Interviewer: What surface does the binder cover on this target, a DUF3883 domain-containing protein?

Designer: A patch of helix, neighbouring strands and loops, mixing aromatic, aliphatic and charged side chains. Nothing here is measured: structures and binding effects alike come from a prediction model.

Interviewer: The target sequence is: MIESKAIEFVAKYYQNLGYSVIDRQKDNVGYDLLVENSIEKLHIEVKGTSGPDRRFFLSRNERRKSEEIPEWRLALVSSALSKPRMKIYTASEMERAFSFDAKCWECTENNQDTSL

The starting nanobody, numbered sequentially along its chain, is: QVQLVESGGGLVQAGGSLRLSCAASGNIPKYYMVGWYRQTPGSQRELVATIENLDGSYAGNTNYVDSVKGRFTISGDNAKNTVYLQMSSLKPEDTAVYYCNLKDVDLETMTASDYWGQGTQVTVSS

Folding the sequences together gives this model.
């Protein structure tokens, strides 16, 4: 609900600016929207919140994609279900603007290769 | 309504620099994109550079057409409601009338408005 509303909001913003907009959510490409005009092509990852706080979860894969793709952008939509406000960050701007706290670990059993 | 006034054009030798200004006045929106376009006689306007203003800040995306990357820089000054195009290492092919454009998006109504300045001539002699 919040994520889909935030994506819709960002898509309409770029459509109104004259960009073509392609929803890439189902394509497992590491971003939500491809937006393009005559001089630029952007790969937009969208995050939304219900309140005014600019806090979100970013997967390790999403963060890695932000480092690999220069045209990657974060679009953060706060208050997505009421009076939405949007900010857009490059990867480097995101790294400067937010504190990153690790919230999960991938756990893998170690015993398969030496005896197995 | 938004009015745009360009300035800073002129005659300059190849290799030189100019800074164009686009001063905005009137009801300045919170979400908009400023673009510099250029046009030679008999051609359509070419988009050169863009800068986004999001929620009153020029912290948004910037981009450039390939032919000017590394030579031109677009920037904004919120206090003056002015966007600049710093042009360096100018070439004769940069000769054109440069136009400022503001695309205003009202995010509550999802409507768009499009404003243009009158243009400023840039002439680069060899």
């Amino acid at each position: 609900m919040i994520e889909s509303k935030a994506i819709e909001f960002v898509a309409k913003y770029y459509q109104n600016l004259g960009y073509s907009v392609i929803d890439r959510q189902k394509d497992n490409v590491g971003y939500d929207l491809l937006v393009e005009n005559s001089i630029e092509k952007l790969h937009i990852e969208v995050k939304g919140t219900s309140g005014p706080d600019r806090r979100f979860f970013l997967s390790r894969n999403e963060r890695r994609k932000s480092e690999e793709i220069p045209e990657w952008r974060l679009a953060l939509v706060s208050s997505a279900l009421s009076k939405p406000r949007m900010k857009i960050y490059t990867a480097s701007e995101m790294e400067r603007a937010f504190s990153f706290d690790a919230k999960c670990w991938e756990c893998t059993e170690n015993n398969q290769d030496t005896s197995l | 309504q938004v009015q745009l006034v360009e300035s800073g054009g002129g005659l300059v030798q190849a290799g030189g620099s100019l800074r164009l200004s686009c001063a905005a006045s009137g009801n300045i929106p919170k979400y908009y994109m400023v673009g510099w376009y250029r046009q030679t006689p008999g051609s359509q306007r070419e988009l050169v550079a863009t800068i986004e203003n999001l929620d009153g800040s020029y912290a948004g995306n910037t981009n450039y057409v390939d032919s000017v990357k590394g030579r031109f820089t677009i920037s904004g000054d919120n206090a003056k409601n002015t966007v600049y195009l710093q042009m360096s290492s100018l070439k004769p092919e940069d000769t054109a009338v440069y136009y400022c454009n503001l695309k205003d998006v009202d995010l509550e109504t999802m409507t768009a408005s499009d404003y243009w300045g009158q243009g400023t001539q840039v002439t680069v002699s060899s």

What does L54V do in CDR2?

Designer: Leu54 has no assignable contacts, because the starting binder cannot be placed reliably. With the mutation, predicted binding is much stronger, and this candidate becomes the template, the design that further mutations build on. Val54 rests against the target's Lys87 and Ile88. Its shorter, branched side chain probably fits this strand better.

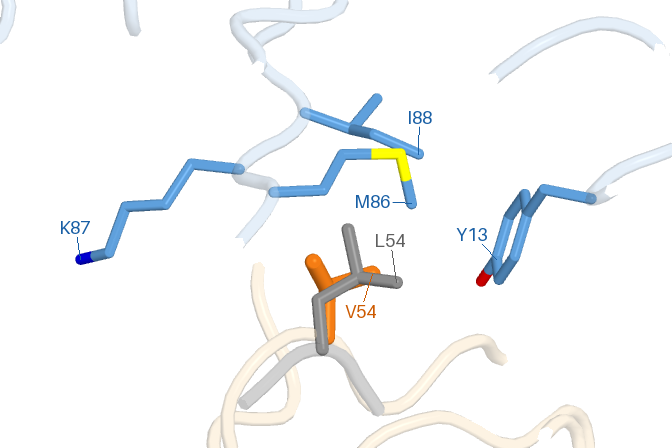
L54V beside the target's Met86, Lys87 and Ile88, with the old side chain gray, the new one orange and target residues blue. Throughout, dashed lines are the polar contacts of just the one model drawn; some don't hold up in repeat predictions, and the text doesn't count them.

Interviewer: And K103I with T111Y, in CDR3?

Designer: Lys103 lies against the target's Leu17, while Thr111 grazes its Asn16. The pair is predicted to bind far worse, so both are dropped. No credible binding arrangement emerges, and either mutation could be responsible.

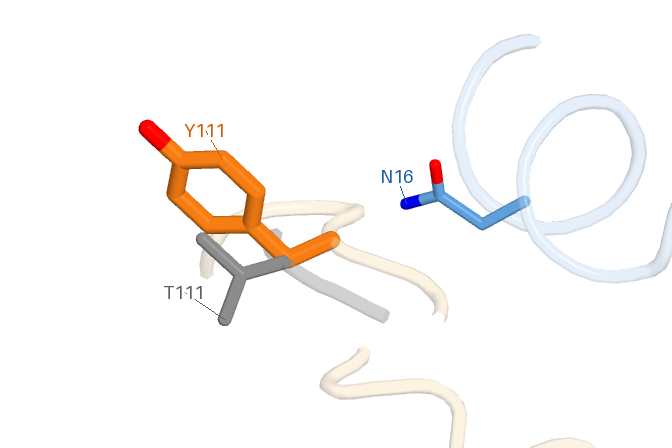
T111Y near the target's Asn16, with the candidate laid onto the template's pose.

Interviewer: What about E108Y and M110E?

Designer: Glu108 forms a salt bridge with the target's Lys83. Met110 nestles against its Phe9, Lys12 and Tyr13, with a backbone hydrogen bond to Asn16. Predicted binding is much weaker, and the template stays. The binder's placement becomes uncertain, plausibly because the pair removes a salt bridge and brings charge onto an aromatic patch.

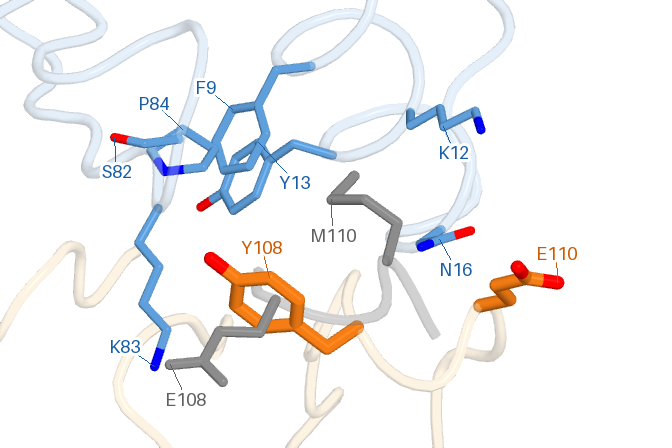
M110E and E108Y with the target's Phe9, Lys12, Tyr13, Asn16 and Lys83.

Interviewer: How does E52Y fare with L107H?

Designer: Glu52 hydrogen-bonds to the target's Tyr13, and Leu107 leans on that ring and Phe9. This candidate is predicted to bind much more weakly and is set aside. It has no dependable pose. Histidine may be too polar for that patch, or tyrosine too bulky at 52.

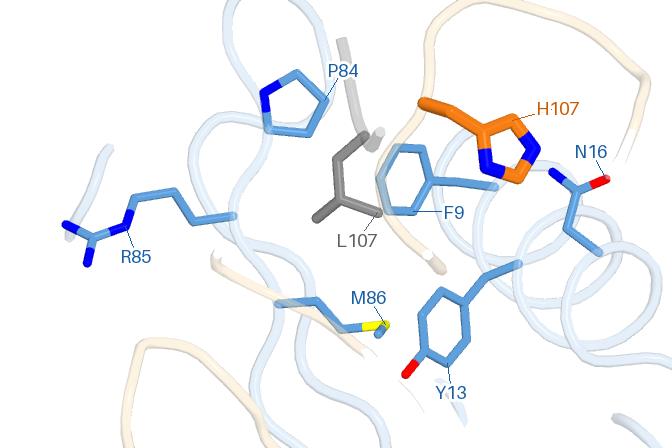
L107H near the target's Phe9 and Tyr13, with the candidate laid onto the template's pose.

Interviewer: Suppose the only mutation is L107I.

Designer: Leu107 again starts against the target's Phe9 and Tyr13. Isoleucine is predicted to bind better and joins the template. It touches the same rings, while the binder's Glu52 gains packing and a hydrogen bond with target Tyr14, and Val54 reaches target Met86. Binder Asn63 loses its hydrogen bond to target Glu40. The different branching may let the binder settle more snugly.

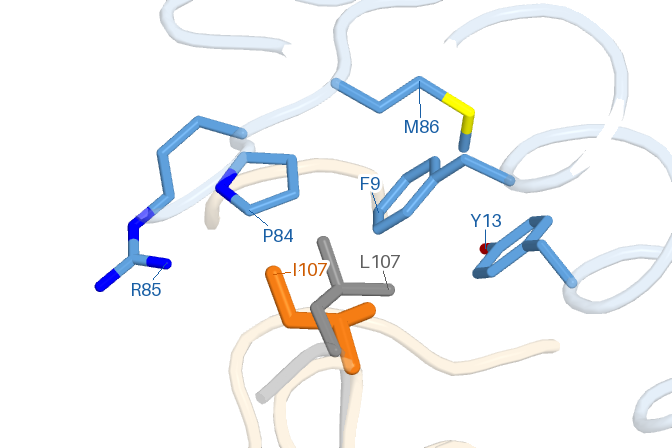
L107I beside the target's Phe9 and Tyr13.

Interviewer: What happens with Y32H in CDR1?

Designer: Tyr32 only brushes the target's Tyr13. With histidine, predicted binding is far weaker, so tyrosine stays. His32 skims target Leu17, and the contacts just gained by Glu52 and Val54 disappear, though Asn63's bond returns. Tyr32 may support the loop's shape more than it grips the target.

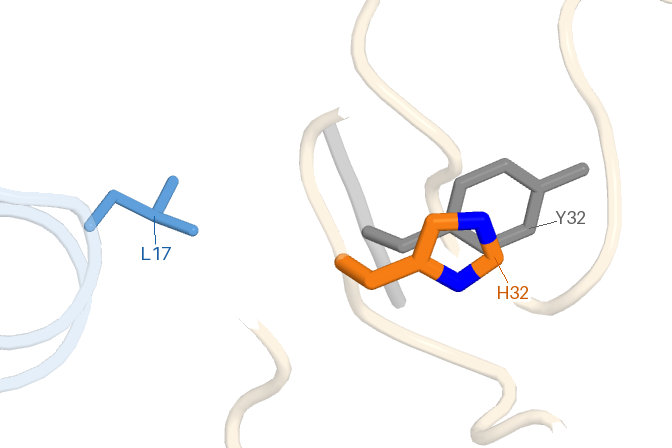
Y32H near the target's Leu17.

Interviewer: And E52P?

Designer: Glu52 now touches and hydrogen-bonds to the target's Tyr14. Proline is predicted to bind much worse and is discarded. It makes no lasting target contact, and the binder's Ile107 leaves target Tyr13. Proline cannot replace that side-chain hydrogen bond, and it may also distort CDR2.

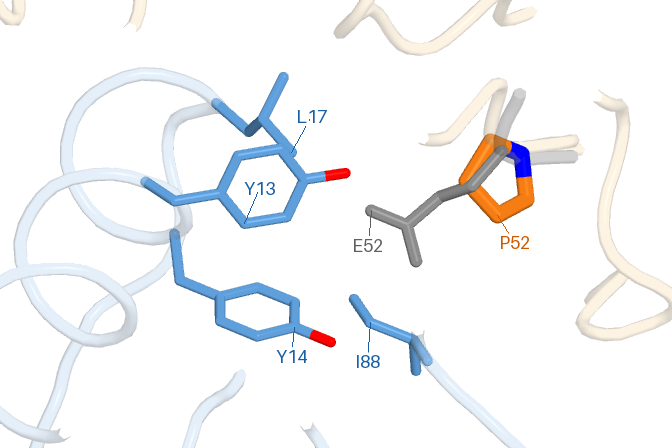
E52P with the target's Tyr13, Tyr14, Leu17 and Ile88.

Interviewer: What about E52H together with A59Y?

Designer: Glu52 has that same contact with the target's Tyr14, while Ala59 hardly reaches its Ile88 and Glu93. The candidate is predicted to bind much more tightly, and both mutations enter the template. His52 meets target Tyr19 through packing and a hydrogen bond, and Tyr59 spreads over target Ile88, Tyr89 and Glu93. Binder Thr50 gains target Ile39 and Asn63 regains Glu40, though Ile107 lets go of Tyr13. The rings probably fill underused space, but this pair alone cannot divide the credit.

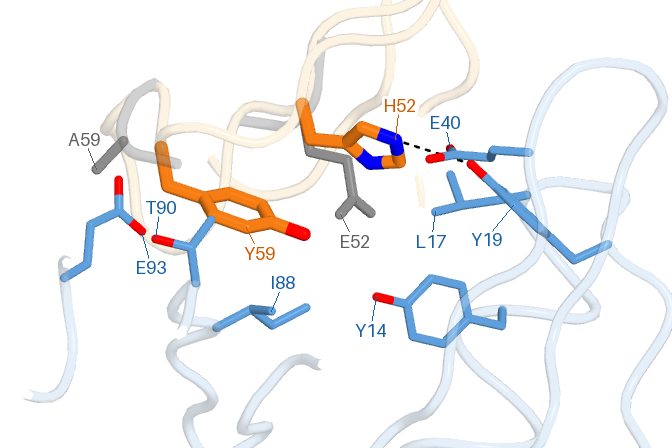
E52H and A59Y with the target's Tyr14, Tyr19, Ile88 and Glu93.

Interviewer: How do H52D and T111P compare?

Designer: His52 holds the target's Tyr19, and Thr111 lightly touches its Asn16. Predicted binding is much weaker, leaving the template unchanged. The model cannot settle on a pose. Aspartate might be repelled by the target's nearby Glu40, or proline might bend CDR3.

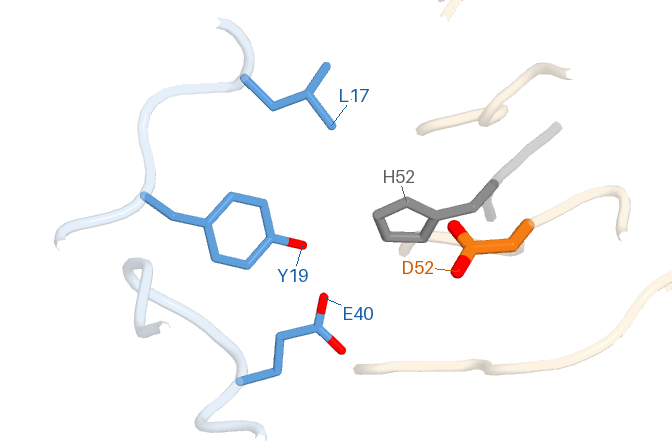
H52D with the target's Leu17, Tyr19 and Glu40.

Interviewer: And P29S with M33L?

Designer: Pro29 has no consistent target contact, while Met33 covers the target's Leu17 and Tyr19. Predicted binding is about the same, and neither mutation is kept. Ser29 also stays clear, and Leu33 covers the same residues, although His52 switches from target Tyr19 to Tyr13 and Tyr14. Either hydrophobic side chain seems adequate at 33.

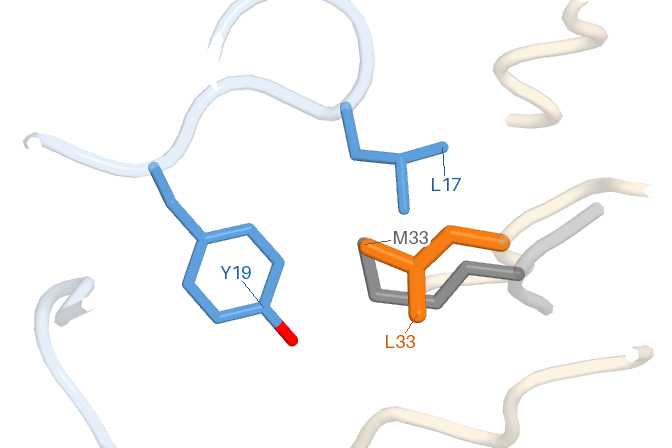
M33L beside the target's Leu17 and Tyr19.

Interviewer: What does V54F do?

Designer: Val54 sits along the target's Met86, Lys87 and Ile88. Phenylalanine is predicted to bind far more weakly, so valine remains. Phe54 touches target Tyr13, Met86 and Ile88, but binder Tyr31 loses Tyr13 and Tyr59 loses Ile88. The ring probably crowds its neighbours, which fits valine also outdoing the larger leucine.

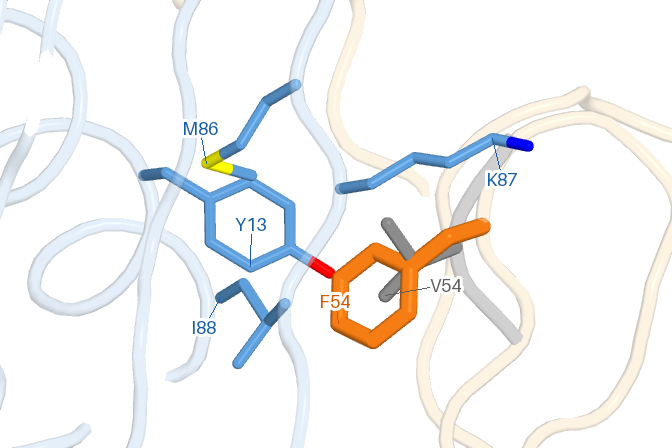
V54F with the target's Tyr13, Met86, Lys87 and Ile88.

Interviewer: What about D55F and T111R?

Designer: Asp55 forms salt bridges with the target's Arg54 and Arg85, and Thr111 skims its Asn16. Together the mutations are predicted to bind much worse, and neither is retained. Phe55 leans on Arg85 without pairing charges, and Arg111 finds no regular partner. Binder Val54 loses target Lys87 and Ile88, while Thr50 gains a hydrogen bond to target Glu40. The missing salt bridges are a likely cost, though Arg111 may contribute.

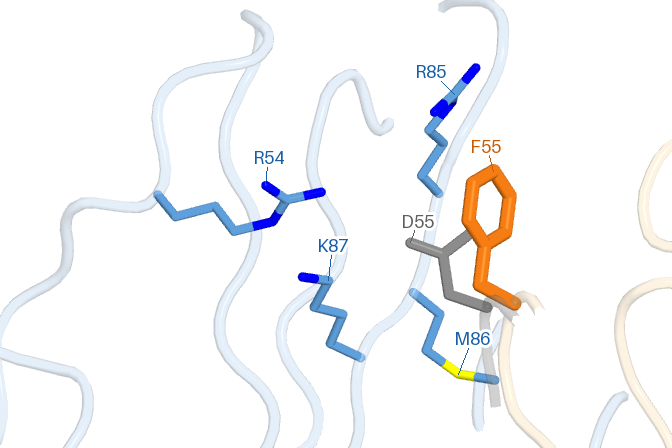
D55F near the target's Arg54 and Arg85.

Interviewer: And the reversion Y59A?

Designer: Tyr59 lies across the target's Ile88, Tyr89 and Glu93. Without it, predicted binding is plainly weaker, so the template keeps it. Ala59 merely brushes Glu93. This isolates a benefit from tyrosine, probably through the surface its ring covers.

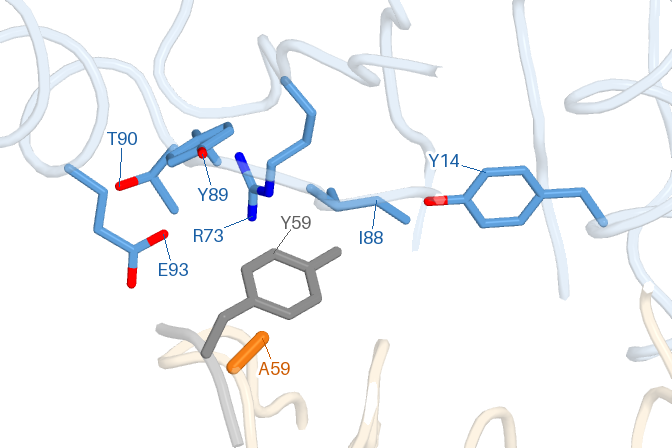
Y59A with the target's Ile88, Tyr89 and Glu93.

Interviewer: How does Y31L fare with H52M?

Designer: Tyr31 contacts the target's Tyr13 and Met86 and hydrogen-bonds to the Met86 backbone, while His52 engages its Tyr19. This candidate is predicted to bind far worse and is passed over. Its position on the target is unresolved. Both replacements give up a ring and a hydrogen bond, so hydrophobicity alone seems insufficient at one or both sites.

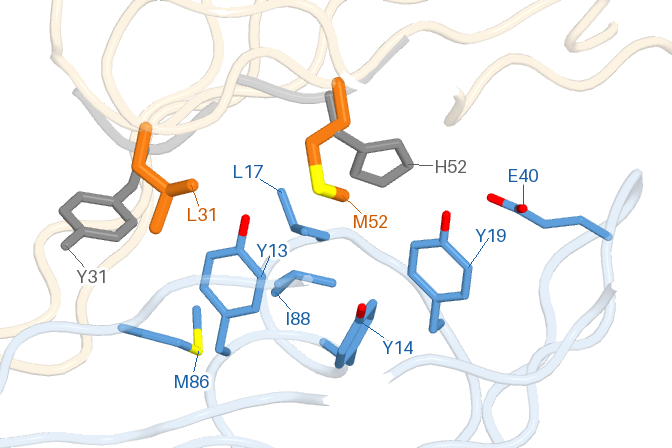
H52M and Y31L with the target's Tyr13, Tyr19 and Met86.

Interviewer: What about the reversion I107L?

Designer: Ile107 rests on the target's Phe9. Predicted binding is much weaker with leucine, and isoleucine stays. Leu107 only grazes target Phe9 and Tyr13. Binder His52 gains a hydrogen bond to Tyr13, but Met110 loses that ring and its backbone bond to target Asn16. Isoleucine's shape may help seat this stretch of CDR3.

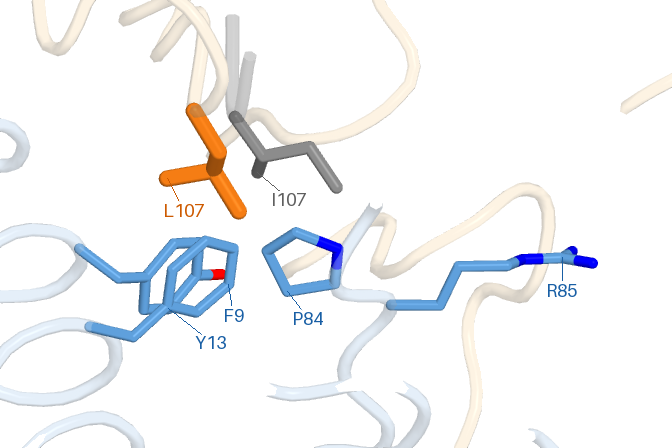
I107L beside the target's Phe9 and Tyr13.

Interviewer: And N53D with Y59S?

Designer: Asn53 makes faint contact with the target's Tyr13, and Tyr59 spans its Ile88, Tyr89 and Glu93. The pair is predicted to bind much more weakly and is left out. Asp53 has no stable partner, and Thr50 loses target Ile39. Ser59 hydrogen-bonds to Glu93 and His52 to Tyr13. Those bonds probably cannot replace the ring's packing, though Asp53 may also hurt.

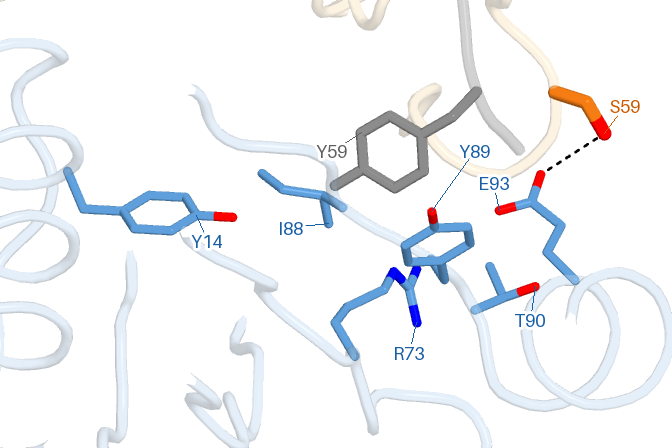
Y59S with the target's Ile88, Tyr89 and Glu93.

Interviewer: What happens with T50H and T111R?

Designer: Thr50 sits against the target's Ile39, and Thr111 brushes its Asn16. Predicted binding is far weaker, so the template stands. His50 hydrogen-bonds to target Tyr19, Asn37 and Glu40 and touches Ile39, Arg111 still grazes Asn16, and Val54 loses target Met86. The contacts don't readily explain so large a drop, and either mutation could cause it.

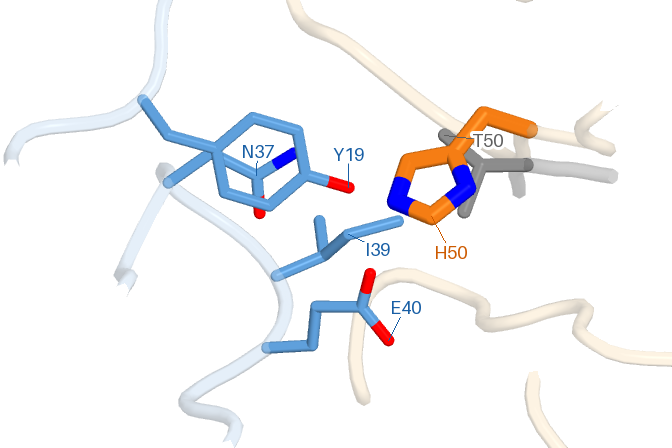
T50H with the target's Tyr19, Asn37, Ile39 and Glu40.

Interviewer: Which design comes out best?

Designer: The one carrying E52H, L54V, A59Y and L107I. It has a confidently modelled interface and is predicted to bind much more tightly than the start. Its sequence is: QVQLVESGGGLVQAGGSLRLSCAASGNIPKYYMVGWYRQTPGSQRELVATIHNVDGSYYGNTNYVDSVKGRFTISGDNAKNTVYLQMSSLKPEDTAVYYCNLKDVDIETMTASDYWGQGTQVTVSS

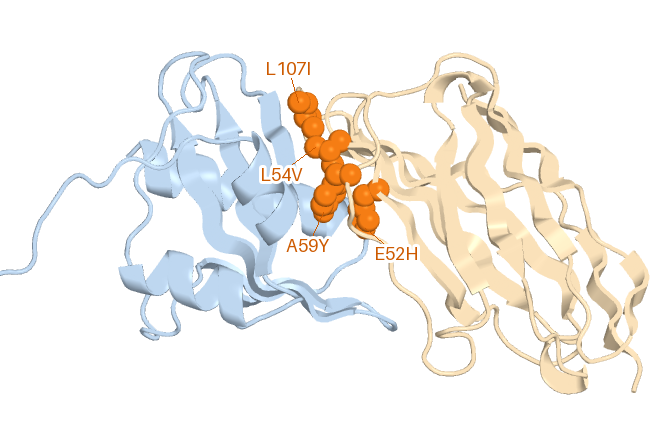
The whole final complex, with the target pale blue, the binder pale orange and side chains that differ from the start as orange spheres.

Interviewer: So what does this target want from a binder?

Designer: The predictions favor closely fitted side chains. The clearest preferences are compact valine at binder position 54 against the target's Met86 to Ile88, tyrosine at 59 over its Ile88, Tyr89 and Glu93, and isoleucine at 107 against its Phe9. Tyr32 also matters despite little direct contact.

With less certainty, since they change only in pairs, the predictions favor rings that hydrogen-bond at 31 and 52, hydrophobic Met110 on the target's helix, and acidic Asp55 and Glu108 facing its Arg54, Arg85 and Lys83. Position 33 appears to accept methionine or leucine. The binder's framework contributes too, with Leu47 and Val65 on target Ile39, and Asn61 and Asn63 bonding to target Glu40.

The predictions argue against extra bulk at 54, small residues at 59, proline at 52, histidine at 32 and leucine at 107. They also warn against trusting new hydrogen bonds that come at the expense of existing packing.